The target is the molybdopterin synthase sulfur carrier subunit from a Phycisphaerae bacterium, and the starting design is a 124-residue nanobody that sits across its strands and C-terminal tail. Every structure and outcome here reflects a computed view of the interface, not a lab result.

Target sequence: MAGDNITCTVLLFAKAAEVFGKRETQLTLPVQSTGNDLFGLLSEQVPEFAQLKCTCAIAVNKTLCSFETPIEDKAVVAILPPVSGG

Starting nanobody: QVQLQQSGGGLVQAGGSLRLSCAASGRTDDIYVTGWFRQAPGKEREFVGGILWDYGYPTYADSVRGRFTISRDDAKATVYLQMNSLKPEDTAVYYCATDYDYDREPDSDEYDIWGQGTQVTVSS

Backbone model:
């Protein structure tokens, strides 16, 4: 009995948290959604977020992944901006 | 509190390699990022690269990209800077530093705790 959707927790770090306005949010996505889809949904909520995609990495359950990687139900997804020194 | 102990460094010929270590002790669970910096005499300190601890995600300054690699050993709470293809302009005192606050504004990348520094000298 597969549902049509998954739910995941998104953790937002540093610049990503500042731009989005939260450190954490919950998303509901269709089954087989990827990091690209997740990032798109975040960008629909906060349009300025779209500019971060080219500089951020994504991790699913603390494992760095490509944006094409499917997200499993109940995954914890982290959006990781690059480290800077100032 | 966290303390950072650096090791490695020394004198090496151009084209050579060195590995620097930055071992953290104390309360290491909350470390967000460890950065590497360097400062040559008479110059401003510059960012070399850094790594997000929980994710093992490294970032590099353009001047070292492709030559330096940052990695971490969770069991030893240690971050490494592997420096390959060294050039005389890499000569500097290298510092590691940590920051706990991932909620800070993007412009606020100041690091809270600093290692003691280690000299790297690259001869021609």
């Amino acid at each position: 009995m597969a549902g049509d959707n998954i739910t995941c927790t998104v953790l937002l770090f540093a610049k990503a948290a500042e731009v989005f306005g939260k450190r954490e949010t919950q998303l509901t996505l269709p089954v087989q959604s990827t990091g690209n889809d997740l990032f798109g949904l975040l960008s629909e909520q906060v349009p300025e977020f779209a500019q971060l995609k080219c500089t951020c990495a994504i991790a699913v359950n603390k494992t760095l992944c490509s944006f094409e990687t499917p997200i499993e139900d109940k995954a914890v997804v982290a959006i990781l901006p690059p480290v800077s020194g100032g | 509190q966290v303390q950072l102990q650096q090791s490695g460094g020394g004198l090496v010929q151009a084209g050579g390699s060195l590995r620097l270590s930055c071992a953290a002790s104390g309360r290491t669970d909350d470390i967000y990022v460890t950065g590497w910096f360097r400062q040559a005499p008479g110059k401003e300190r510059e960012f070399v690269g850094g790594i997000l601890w929980d994710y093992g995600y490294p970032t590099y300054a353009d001047s070292v990209r492709g030559r330096f690699t940052i990695s971490r050993d969770d069991a030893k709470a240690t971050v490494y800077l592997q420096m390959n293809s060294l050039k005389p302009e890499d000569t500097a005192v290298y510092y590691c530093a940590t920051d706990y606050d991932y909620d800070r504004e993007p412009d606020s990348d100041e690091y809270d705790i600093w290692g003691q520094g280690t000299q790297v000298t690259v001869s021609s």

Numbering runs sequentially along each chain. In the binder's CDR2, L52, Y55 and Y57 cover a mostly hydrophobic patch around target F13 and L80. Framework residues F37 and F47 meet the target's tail, while CDR3 reaches target A14 and R23.

Q: How does D109W alter the way the binder recognises the target?

A: Predicted recognition improves. The CDR3 aspartate has no stable partner, whereas tryptophan lies against target A14, V83 and S84 and hydrogen-bonds to the P82 backbone. Engaging an idle position probably explains the gain. D109W is kept.

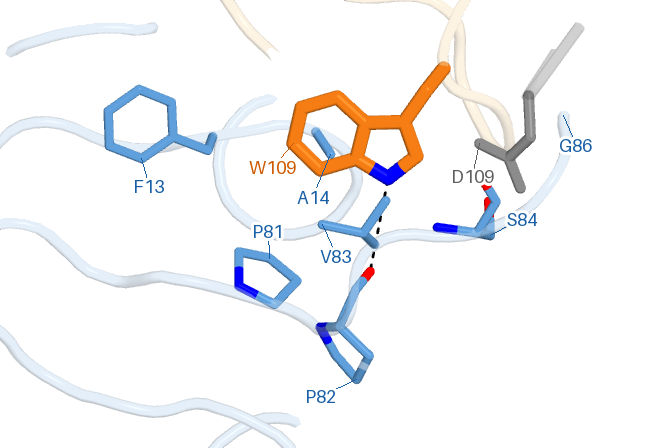
D109W beside target A14 and P82 to S84, with the old side chain gray, the new one orange and target residues blue. Throughout, dashed lines are the polar contacts of just the one model drawn; some don't hold up in repeat predictions, and the text doesn't count them.

Q: Would the Y55E/R104P variant bind the target less well than the running best?

A: Yes, it is predicted to bind far less well. Binder Y55 covers target F13, A59, K62, A78 and L80, while R104 in CDR3 only grazes target R23. The variant cannot be placed reliably, so its contacts are unknown. Charge on a hydrophobic patch or a proline constraining the loop could be responsible. Neither is kept.

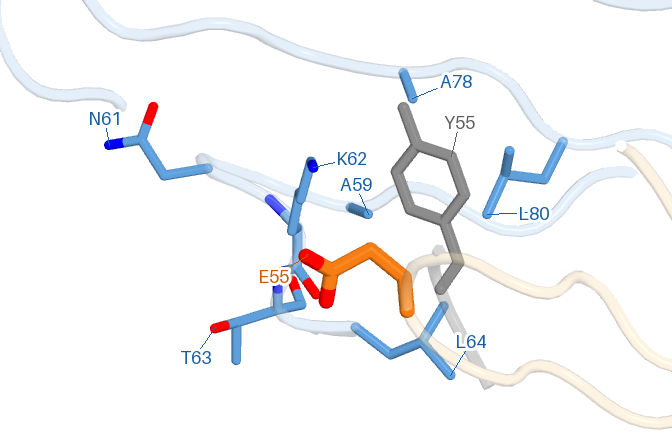
Y55E overlaid on the earlier pose, near target A59, K62, A78 and L80.

Q: What does G50L/D107I do to the binder's affinity for the target?

A: It lowers predicted affinity sharply. Binder G50 in CDR2 and D107 in CDR3 only brush target V83 and E18, respectively, and no dependable pose emerges once they are replaced. Leucine may not fit where glycine does, but the contacts cannot settle this. The pair is dropped.

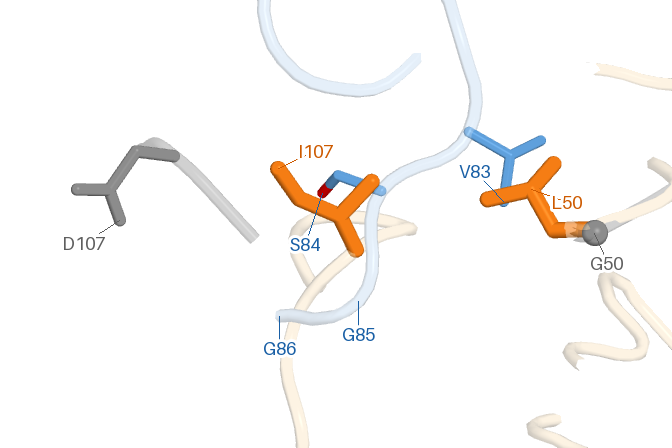
G50L/D107I overlaid on the earlier pose, with target V83 to G86.

Q: Does L52Y strengthen how the binder holds onto the target?

A: Yes, it strengthens modelled binding. Tyrosine keeps leucine's contacts with target L80 and V83, adds F13 and P81, and hydrogen-bonds to the P81 backbone. A ring tipped with a hydroxyl seems to suit this hydrophobic surface with its available carbonyl. L52Y is carried forward.

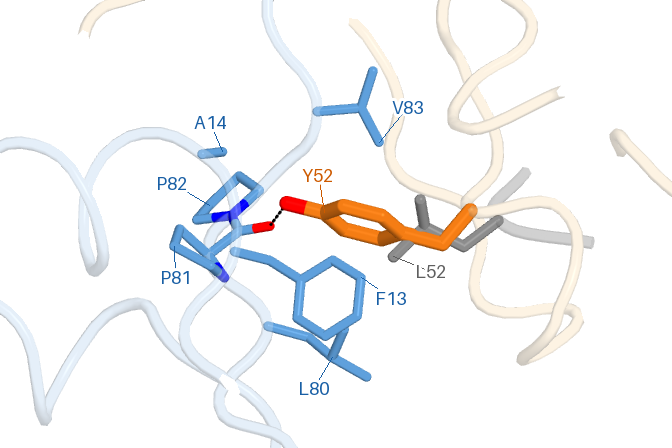
L52Y among target F13, L80, P81 and V83.

Q: Is the effect of Y52L/W109L on affinity positive, negative, or null?

A: Strongly negative, by prediction. Binder position 52 loses target F13 and P81, hydrogen bond included, and position 109 retains only target S84. Both side chains shrink together, so this trial cannot divide the blame. The running best stands.

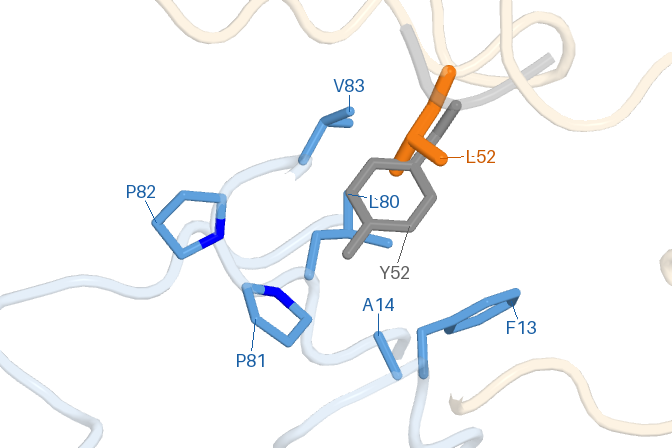
Y52L beside target F13, L80, P81 and V83.

Q: How does Y52Q alter recognition of the target?

A: Computed recognition worsens. Glutamine touches only target L80, giving up F13, P81 and V83. Although it can donate hydrogen bonds, it does not reproduce tyrosine's, perhaps because a flexible chain positions its donor less well. Tyrosine stays.

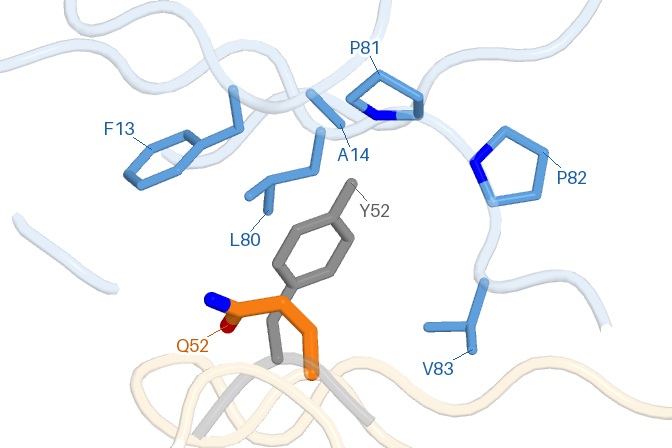
Y52Q near target F13, L80, P81 and V83.

Q: Would the R104Y/P106D variant bind less well than the running best?

A: No, it is expected to bind better. Binder position 104 trades a backbone hydrogen bond to target R23 for packing against A14, A17, E18 and R23. Binder position 106 lets go of target A17, E18 and G21, while binder D107 now meets target K15. CDR3 appears to resettle around the new ring, though neither replacement is tested alone. Both are kept.

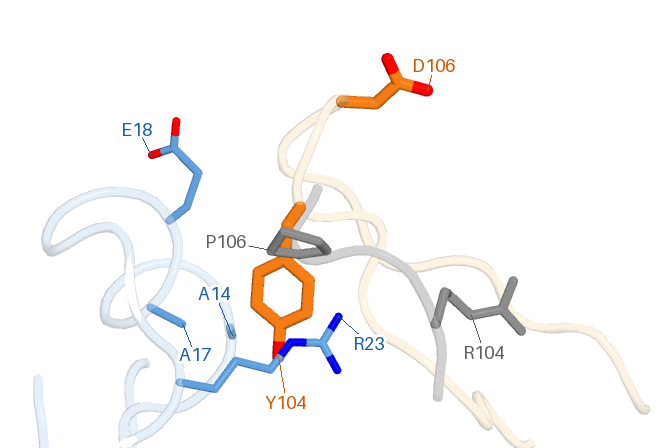
R104Y/P106D near target A14, A17, E18 and R23, with the old binder overlaid on the new pose.

Q: What does Y55V/T59V do to affinity?

A: It greatly lowers computed affinity. Of the patch that binder Y55 covers, valine reaches only target F13. Binder V59 lacks threonine's hydroxyl, loses the hydrogen bond to the target's V83 backbone, and meets target L64 and L80 in a shifted pose. Either loss could unseat CDR2, and both replacements are discarded.

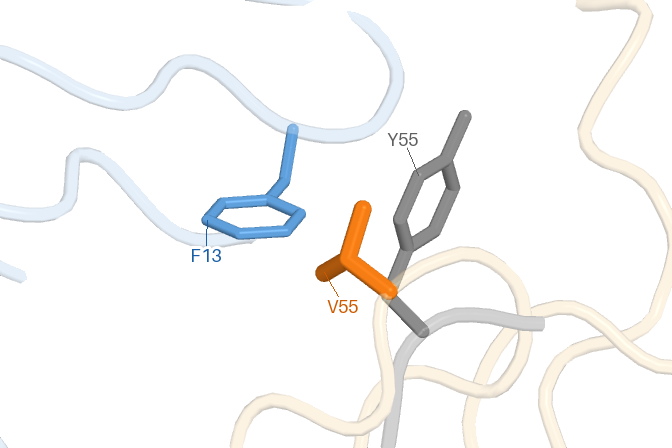
Y55V beside target F13, with the old binder overlaid on the new pose.

Q: Does Y52V/Y111N strengthen the binder's hold?

A: No, predicted binding gets weaker. Valine only skims target L80 and V83 and misses F13 and P81. In CDR3, asparagine gives up tyrosine's contact with target G85 and its hydrogen bond to the S84 backbone. Binder W109 picks up both tail interactions, apparently without making up the whole loss. Both tyrosines stay.

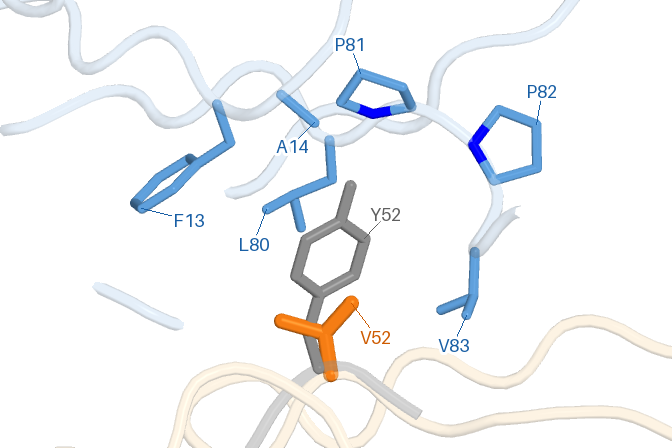
Y52V near target F13, L80, P81 and V83.

Q: Is the effect of Y52L alone positive, negative, or null?

A: The predicted effect is strongly negative. Leucine again holds target L80 and V83 but loses F13 and P81, supporting the value of tyrosine's reach and hydroxyl. The contacts do not explain why it fares worse than glutamine. The running best is unchanged.

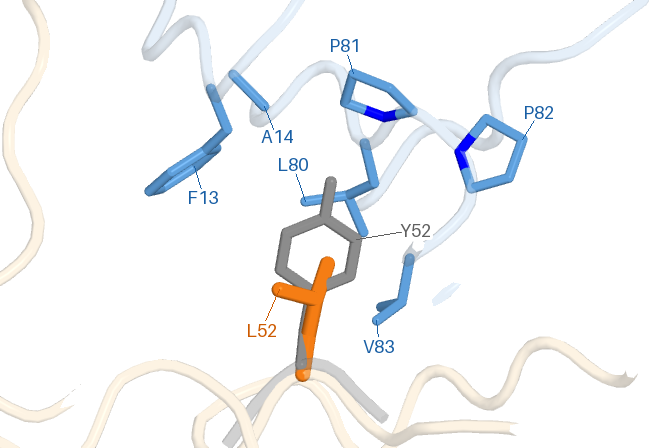
Y52L with target F13 and L80 to V83.

Q: How does Y55R alter the way the binder recognises the target?

A: Modelled recognition worsens. Arginine leaves the patch around target F13 and L80 to hydrogen-bond with the C65 backbone. The pose moves, and binder Y32 and Y52 also lose target F13. A charged chain seems a poor substitute for the ring, so Y55 remains.

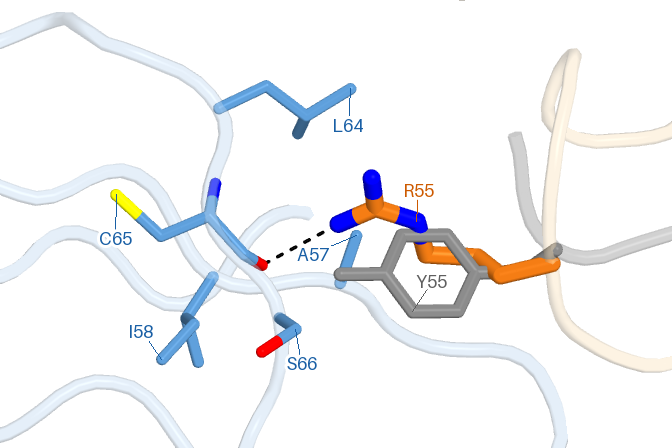
Y55R near target L64, C65 and S66, with the old binder overlaid on the new pose.

Q: Would the Y57W variant bind less well than the running best?

A: No, it is predicted to bind about as well. Tryptophan keeps target A57, L64 and L80 and adds P81 and P82, while binder T59 loses its packing against target V83. These changes may offset each other. The replacement is not adopted.

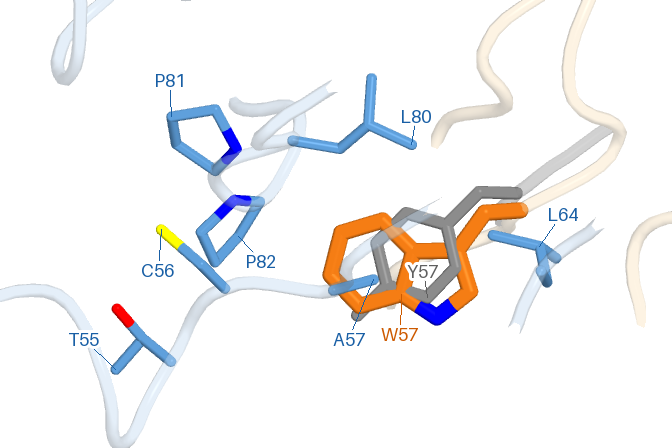
Y57W beside target A57, L64 and L80 to P82.

Q: What does G56D/Y102W do to the binder's affinity?

A: It raises expected affinity. In CDR2, aspartate just reaches target L64, where glycine has no lasting contact. In CDR3, tryptophan keeps tyrosine's contact with target A14 but loses K15. The contacts do not account for the gain, and neither replacement can be singled out. Both are carried forward.

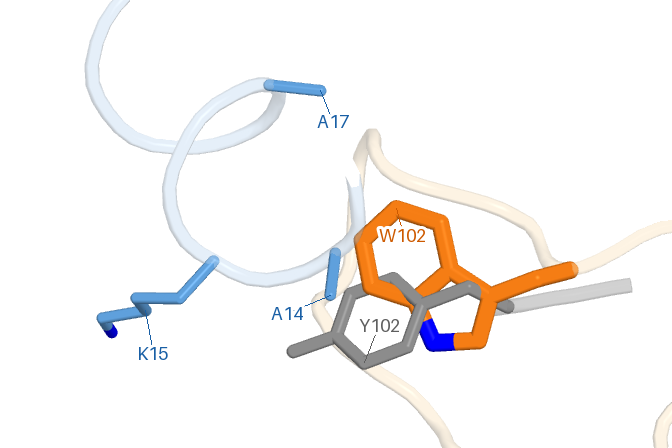
Y102W beside target A14, K15 and A17.

Q: Does Y57I/Y104K strengthen how the binder holds onto the target?

A: No, modelled binding gets much weaker. Isoleucine retains target L64 but loses A57 and L80. Lysine abandons the tyrosine's seat on target A17, G21, K22 and R23, where nearby positive charges may repel it. Either loss could matter, and neither replacement is kept.

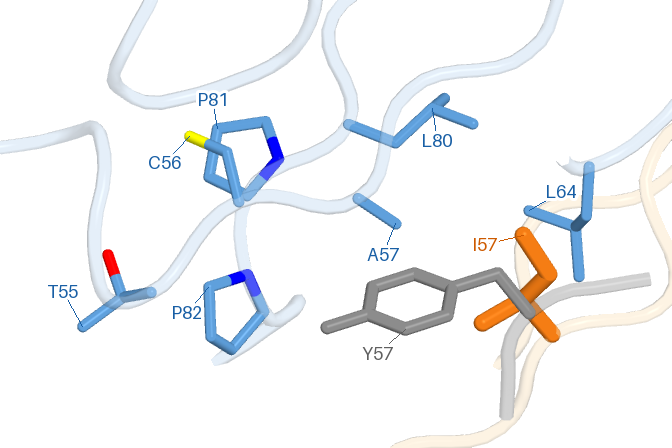
Y57I near target A57, L64 and L80.

Q: Is the effect of W109N on affinity positive, negative, or null?

A: Essentially null, by prediction. Asparagine exchanges tryptophan's packing against target A14, V83 and S84 for a hydrogen bond to S84. This suggests that a neutral polar contact can stand in for bulk here. The running best keeps tryptophan.

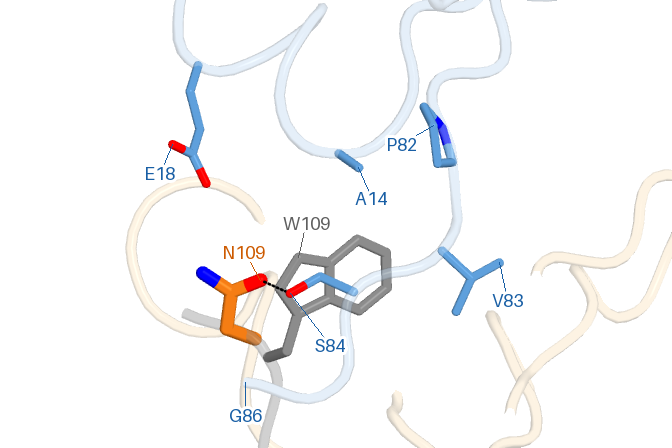
W109N beside target A14, V83 and S84.

Q: How does Y55L/Y104W alter recognition of the target?

A: Predicted recognition worsens greatly. Leucine keeps target F13, K62 and L80 but misses A59 and A78, while tryptophan keeps target A17, G21 and R23 but misses K22. Thinner coverage by binder position 55 would fit the earlier trials, although this pair does not isolate it. Both are dropped.

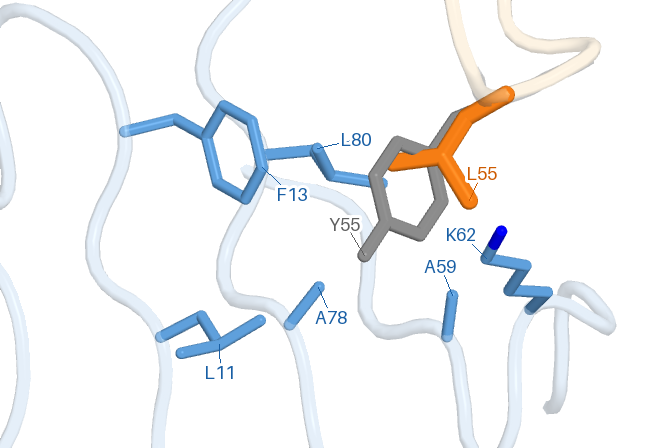
Y55L among target F13, A59, K62, A78 and L80.

The best design overall carries L52Y/G56D/Y102W/R104Y/P106D/D109W. It has a confidently modelled interface and is predicted to bind far better than the start.

Final sequence: QVQLQQSGGGLVQAGGSLRLSCAASGRTDDIYVTGWFRQAPGKEREFVGGIYWDYDYPTYADSVRGRFTISRDDAKATVYLQMNSLKPEDTAVYYCATDYDWDYEDDSWEYDIWGQGTQVTVSS

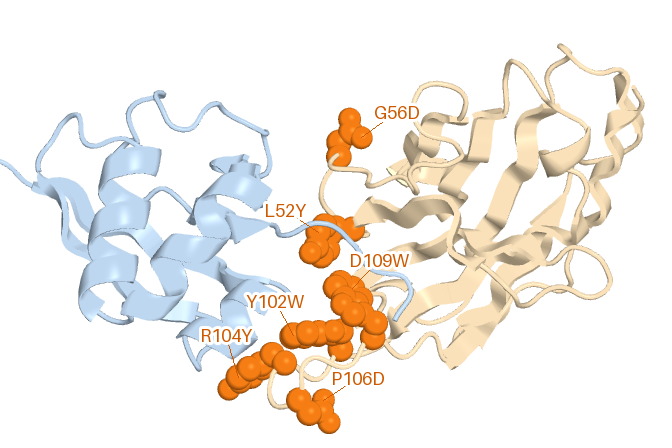
The final complex, with the target pale blue, the binder pale orange and side chains that differ from the start as orange spheres.

The predictions favor an aromatic CDR2 over the patch around target F13 and L80. Tyrosine does best of the residues tried at binder position 52, where it also bonds to the target's P81 backbone, and at position 55, where it spans the patch. Binder position 57 accepts tyrosine or tryptophan.

Along the target's tail, the favored design keeps binder F37 and F47 for packing and T59 and Y111 for hydrogen bonds to the backbone, with tryptophan or asparagine serving at 109. It also sets binder Y104 against target A17 and G21 to R23, and binder W102 against target A14, though each is supported only as half of a pair.

The predictions discourage smaller, non-aromatic side chains at binder position 52 and charge at 55. On the weaker evidence of paired replacements, they also discourage aliphatic residues at 55 or 57, lysine or proline at 104, and G50L/D107I.